Side-chain swaps in a nanobody against a DUF968 domain-containing protein

The starting design was a 117-residue nanobody, modelled against a helical stretch and a neighbouring loop of a DUF968 domain-containing protein.

Target sequence: MRSPKRLAEIRKLPCIRCGYPHSQAAHSNFSEHGKGKGIKADDKYTIPLCHSCHQWFDQYRGMGLVESKEWFDKMLEKTERMLNLKDGEVF

Starting nanobody: QVQLQESGGGLVQAGGSLRLSCKASGISVRFSLMTWYRQAPGKERELVALIFGVDFIRTVDSVKGRFTISRDNVQNTVYLEMNNLKPEDTAVYYCNADPQGSIRDYWGQGTQVTVSS

Folding the sequences together gives this model.
């Protein structure tokens, strides 16, 4: 699923890792979210990360696969709270 | 140890006002996603308002214009100012703290708000 509206709203949020007020839309790196070779995960699996936290997320996980997915799932839940309060529903 | 203590609830007539407080210790409200939830009897817990980062604030549509979330970083306290209260606002109100980047969150014990018609 692709949602340019969701990505635009994500970029307006502060970084979910460090709170910096400027974010990129960071896609999930996990295959159960639609990630494949040359294919980004589904747009509904995006979180707001500043540039440096995005690099950290993509390059260094520091954790096993289970812990990395657990972290992403928690950040996604926090992101959904910030999106769904007033700006309409996103998938 | 992290502790969240809600206060300021009570019984109020419709149209009245209350200010809820959430005093935190063991974490910084400045560096946490702070959220007010409420739960009415027989209903699911629902998000009311949140504050995060420098000054990011969101409130749900059902309380927009009536409820205001704010934060005092010196007192390490989050507030919910509730104006023009309605019977449907009757619930236990909970404070939740999510430290930045952490997977662990913390809950207060809740404070009862009862709005009589």

Residues are numbered sequentially along each chain, not by an antibody scheme. In the binder's CDR2, L50 lay against the target's R81, M82 and L85, while F52 and F56 bridged target M82 and the loop around P14. CDR3 ran from that loop's R17 and C18 to the target's helical W71, K74 and K78. All structures and binding changes here were computed, and none was measured in a laboratory.

The first mutant, I103A, shortened a CDR3 isoleucine that rested on the target's W71 and K74. What happened to predicted binding was that it went down. Alanine only grazed K74, suggesting that a larger side chain was needed to cover the tryptophan and the lysine's hydrocarbon stem. The starting sequence remained the working design, the base for each new mutant.

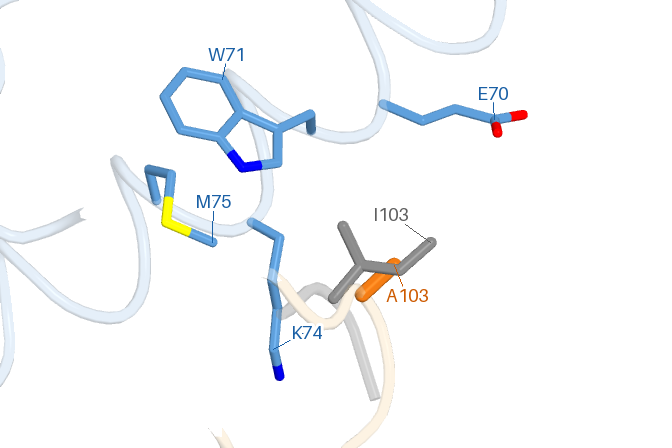
I103A near target W71 and K74, with the old side chain gray, the new one orange and target residues blue. Dashes in these pictures mark polar contacts in a single prediction; some don't hold up in repeat predictions, and the text doesn't count them.

R58Y put an aromatic ring in place of a CDR2 arginine that leaned on target L85. In the model, this swap appeared to compromise binding severely. No reliable pose emerged, so contacts could not explain the loss, though a rigid ring may have fitted poorly where arginine could bend.

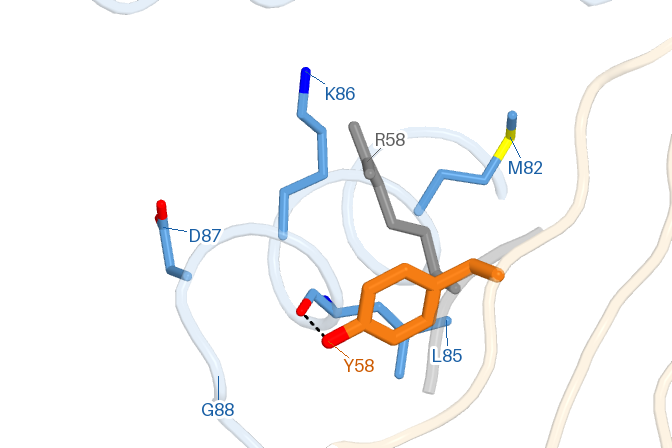
R58Y beside target M82, L85 and K86.

Next came L50D with I103Q. The leucine had touched target R81, M82 and L85, and the isoleucine target W71 and K74. If the binder took on both swaps, its engagement was expected to be greatly impaired. The complex could not be placed with confidence. Polar groups probably suited these greasy contacts badly, but neither swap could be blamed alone.

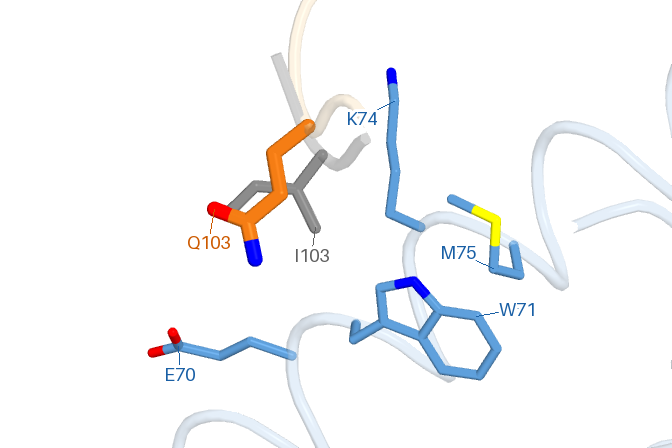
I103Q among target W71, K74 and M75.

G101L added a side chain to a CDR3 glycine whose backbone hydrogen-bonded to target W71 and the backbone of target R17. The change seemed to do little to predicted binding and was not kept. Leucine found no lasting contact, and target K78 lost its salt bridge to binder D98 and its bonds to the backbones of binder P99 and S102. The contacts did not explain why this cost so little.

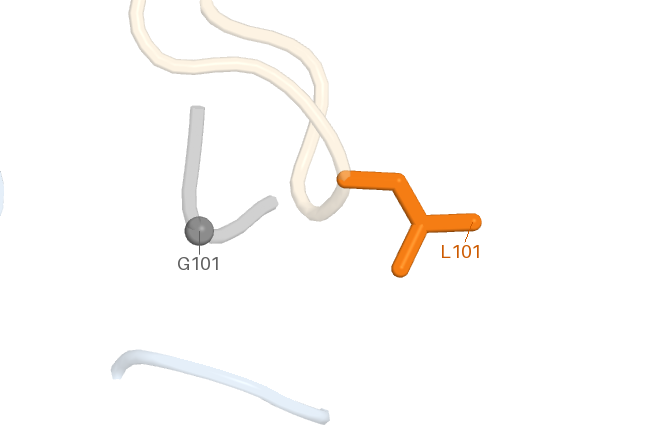
G101L, with the old binder laid onto the new pose and no target residue near enough to draw.

Another mutant paired D98P with G101M in CDR3. The aspartate had formed salt bridges with target K74, K78 and R81, while the glycine bonded to target R17 and W71. Predicted binding went down sharply. The pose shifted: P98 still met target K78, but M101 had no steady partner, and neighbouring binder residues lost contacts with target C18 and K78. Proline may have distorted the loop, although its effect was not isolated.

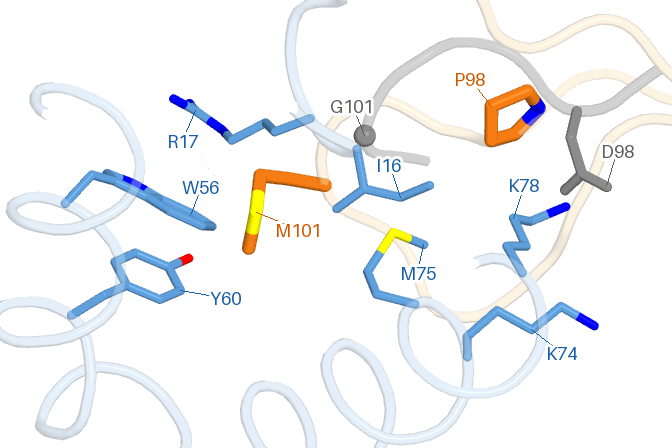
D98P and G101M with target I16, R17, K74 and K78.

Q100N shortened by one carbon a CDR3 glutamine that lay against target C18. According to the prediction, it appeared to boost binding. Asparagine kept that contact and added a hydrogen bond to the C18 backbone, while binder R58 gained one to the backbone of target L83. The shorter amide probably sat at a better distance from the target loop. This mutant became the working design.

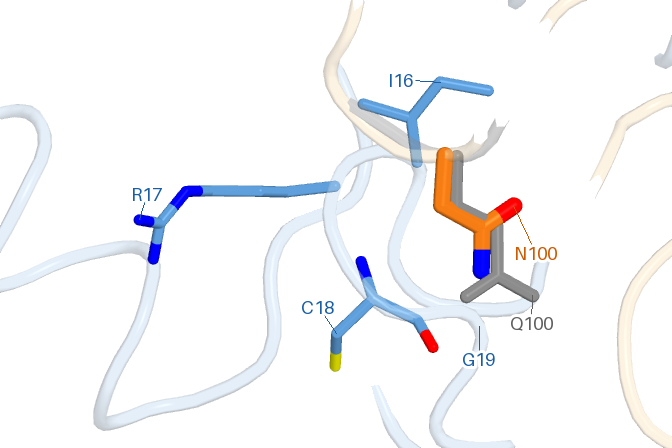
Q100N beside target R17, C18 and G19.

L50D was then combined with F52V in CDR2. The leucine had covered target R81 and M82, and the phenylalanine target P14, C15, I16, G19 and M82. With this pair, the binder's engagement was predicted to be badly impaired. No dependable pose was found. Burying a charge while shrinking a ring plausibly stripped the interface of its hydrophobic centre.

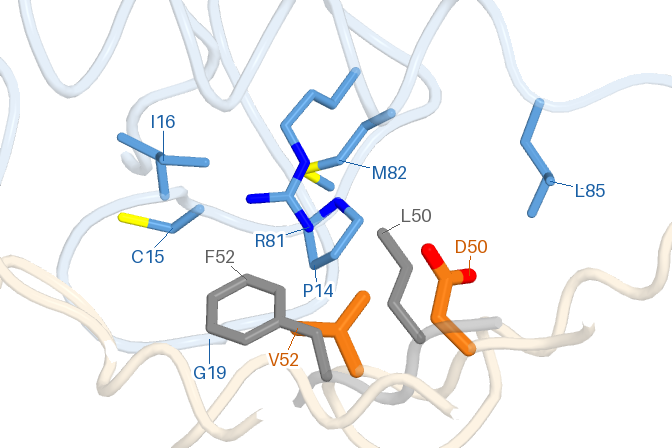
F52V and L50D facing target P14, I16, R81 and M82.

V54S replaced a CDR2 valine that only brushed target G19. The swap seemed to make no real difference to modelled binding and was left behind. Serine held no consistent contact, so this position probably lay outside the important surface.

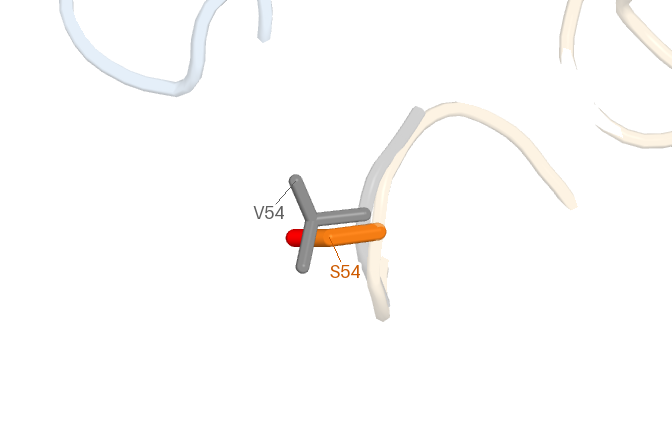
V54S, with no target residue close enough to be shown.

G53R and D105N changed a CDR2 glycine that skimmed target G19 and a CDR3 aspartate salt-bridged to target K74. What happened to computed binding was that it fell. R53 reached target P14 and hydrogen-bonded to the G19 backbone, but N105 lost the salt bridge, and binder F52 and R58 gave up contacts. Those losses may have outweighed the gains, with each swap's share unknown.

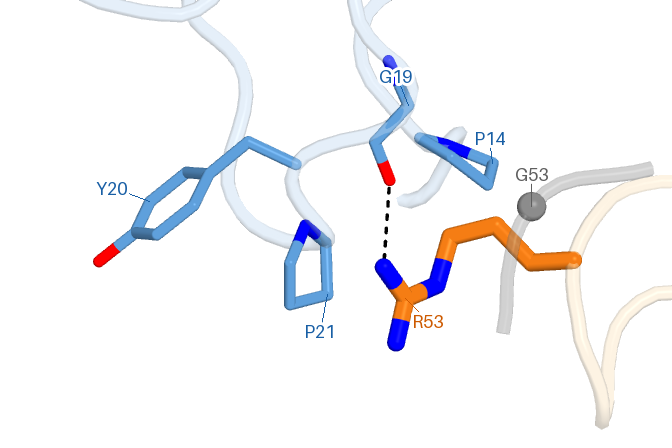
G53R next to target P14, G19 and Y20.

L33P and G101N altered a CDR1 leucine resting on target K78 and the glycine bonded to target R17 and W71. As modelled, the pair appeared to compromise binding heavily. There was no trustworthy pose to inspect. Since position 101 had tolerated leucine, backbone strain from proline was a reasonable suspect, though an unproven one.

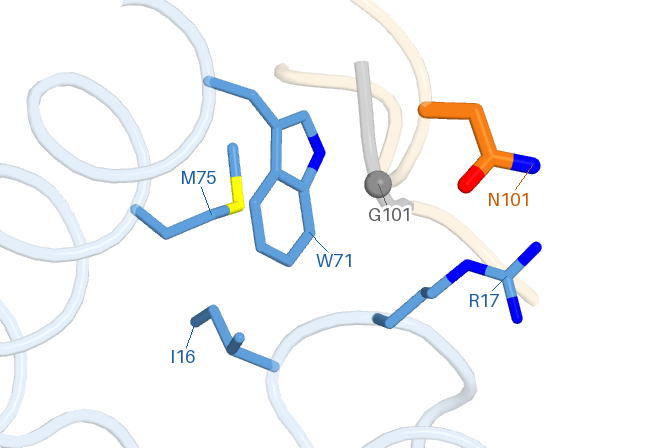
G101N near target I16, R17 and W71.

F56M came with D105Q. The CDR2 phenylalanine had sat on target L13, P14 and M82, and the aspartate had paired with target K74. If the binder took these on, its engagement was expected to be preserved. Methionine touched the same residues as the ring, suggesting that another hydrophobic group could serve. Q105 lost the salt bridge, perhaps offset by a new backbone bond between binder I57 and target G88. Neither swap was carried forward.

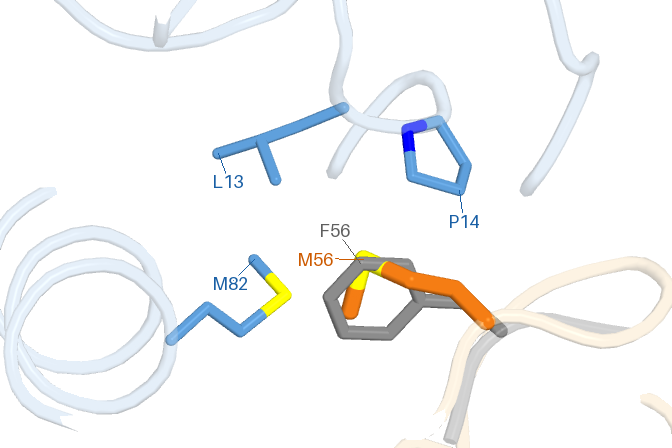
F56M against target L13, P14 and M82.

F52Y and G53S introduced hydroxyls at adjacent CDR2 positions. The phenylalanine had spanned the target's P14 loop and M82, while the glycine scarcely reached target G19. The change seemed to help predicted binding. Y52 kept most of the ring's packing and hydrogen-bonded to the backbone of target C15, I16 and G19. S53 settled against target P14 and also bonded to the G19 backbone. Together they probably satisfied exposed polar groups along the loop, and both entered the working design.

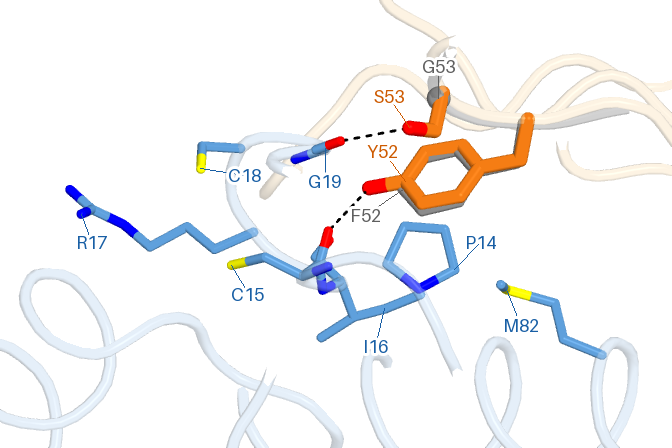
F52Y and G53S with target P14, C15, I16, G19 and M82.

Y52F with N100P removed that tyrosine's hydroxyl and the amide bonded to the backbone of target C18. Binding, as predicted, went down. Both new residues still lay against the target loop, but neither hydrogen-bonded to it. This supported the idea that the loop favored polar partners over packing alone, without separating the two swaps.

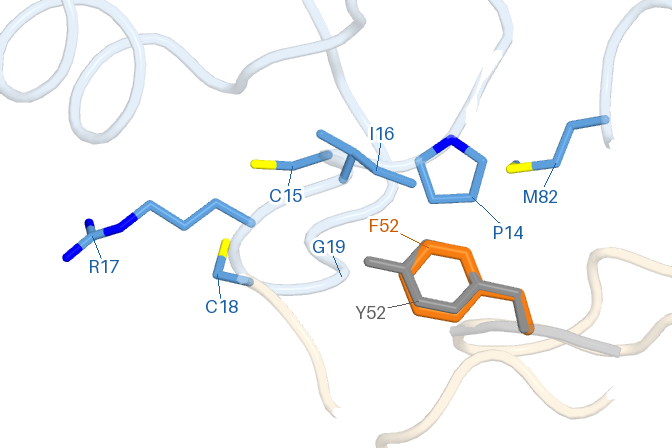
Y52F beside target C15, I16 and G19.

S53D and R58W replaced the serine bonded to target G19 and an arginine now only lightly touching target R81, M82 and N84. In the calculation, they appeared to weaken binding greatly. D53 lost the G19 bond, and W58 lay on target L85, while binder L33, T35 and L50 lost contacts with the target helix. A charged aspartate cannot donate a hydrogen bond as serine does, and the bulky ring may have displaced the binder, consistent with the poor result for tyrosine there.

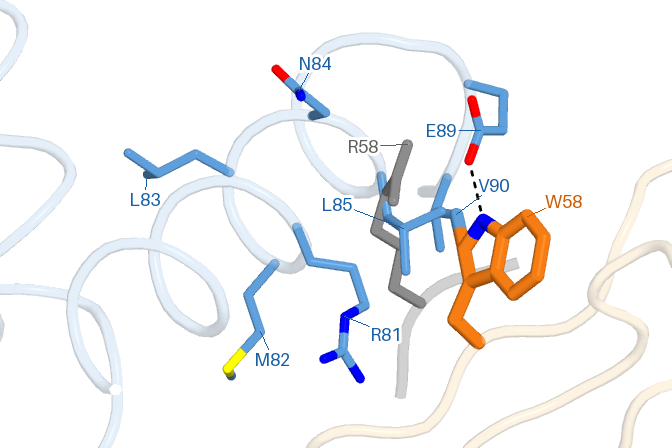
R58W among target R81, M82, N84 and L85.

L50K placed a positive charge where leucine covered target R81 and M82. If the binder took on this swap, its engagement was expected to be severely impaired. Lysine made only glancing contact with target R81 and F91, and binder Y52 lost its hold on target I16. Both L50D mutants had also fared badly, so lost hydrophobic packing seemed a better general explanation than repulsion from R81 alone.

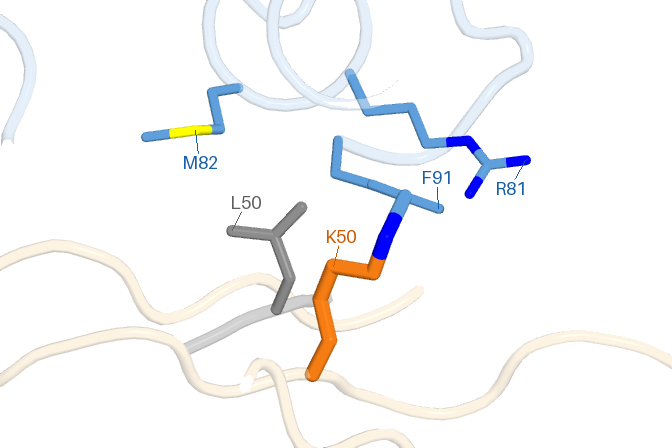
L50K near target R81, M82 and F91.

R58N and D98S exchanged charged residues for smaller neutral ones. The arginine had loosely met target R81, M82 and N84, and the aspartate had salt-bridged target K74, K78 and R81. The change seemed to help modelled binding, and both swaps were kept. N58 just brushed M82, while S98 lay against K78 and hydrogen-bonded to it. Binder L33 and Y37 gained contacts with target R81, and binder G101 gained a backbone bond to target I16. Smaller side chains may have let the surfaces settle together, though neither swap could be credited alone.

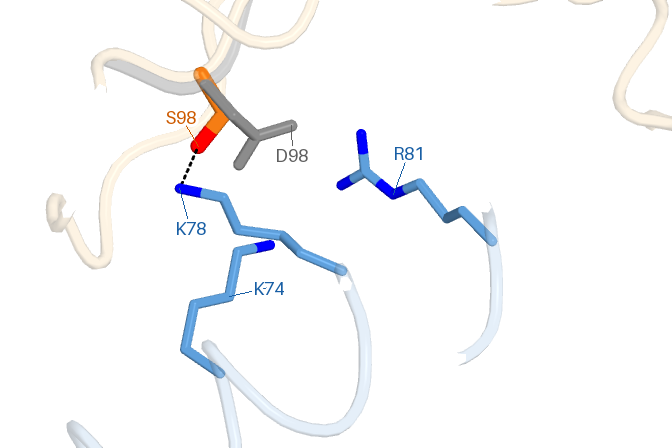
D98S facing target K74, K78 and R81.

That mutant was the best design overall. It carried F52Y, G53S, R58N, D98S and Q100N, had a confidently modelled interface, and was predicted to bind far better than the start.

Final nanobody: QVQLQESGGGLVQAGGSLRLSCKASGISVRFSLMTWYRQAPGKERELVALIYSVDFINTVDSVKGRFTISRDNVQNTVYLEMNNLKPEDTAVYYCNASPNGSIRDYWGQGTQVTVSS

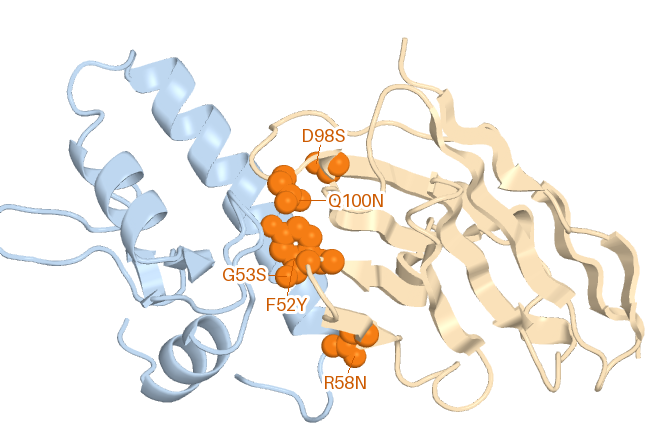
The whole final complex, with the target pale blue, the binder pale orange and side chains that differ from the start as orange spheres.

Against this target, the predictions favored a hydrophobic centre edged with neutral hydrogen-bonding groups. Binder L50 and a nonpolar residue at 56 covered target M82, while binder I103 covered target W71 and K74. The target backbone from C15 to G19 was best met by an aromatic hydroxyl at binder position 52, a small hydroxyl at 53 and a short amide at 100. The target's basic K78 and R81 did not require an acid at binder position 98, since serine served there alongside N58, with L33 and Y37 contributing nearby. The predictions argued against charge at binder position 50, large rings at 58 and trimming 103 to alanine. Less certainly, because it always came with another swap, they also disfavored proline at 33, 98 or 100.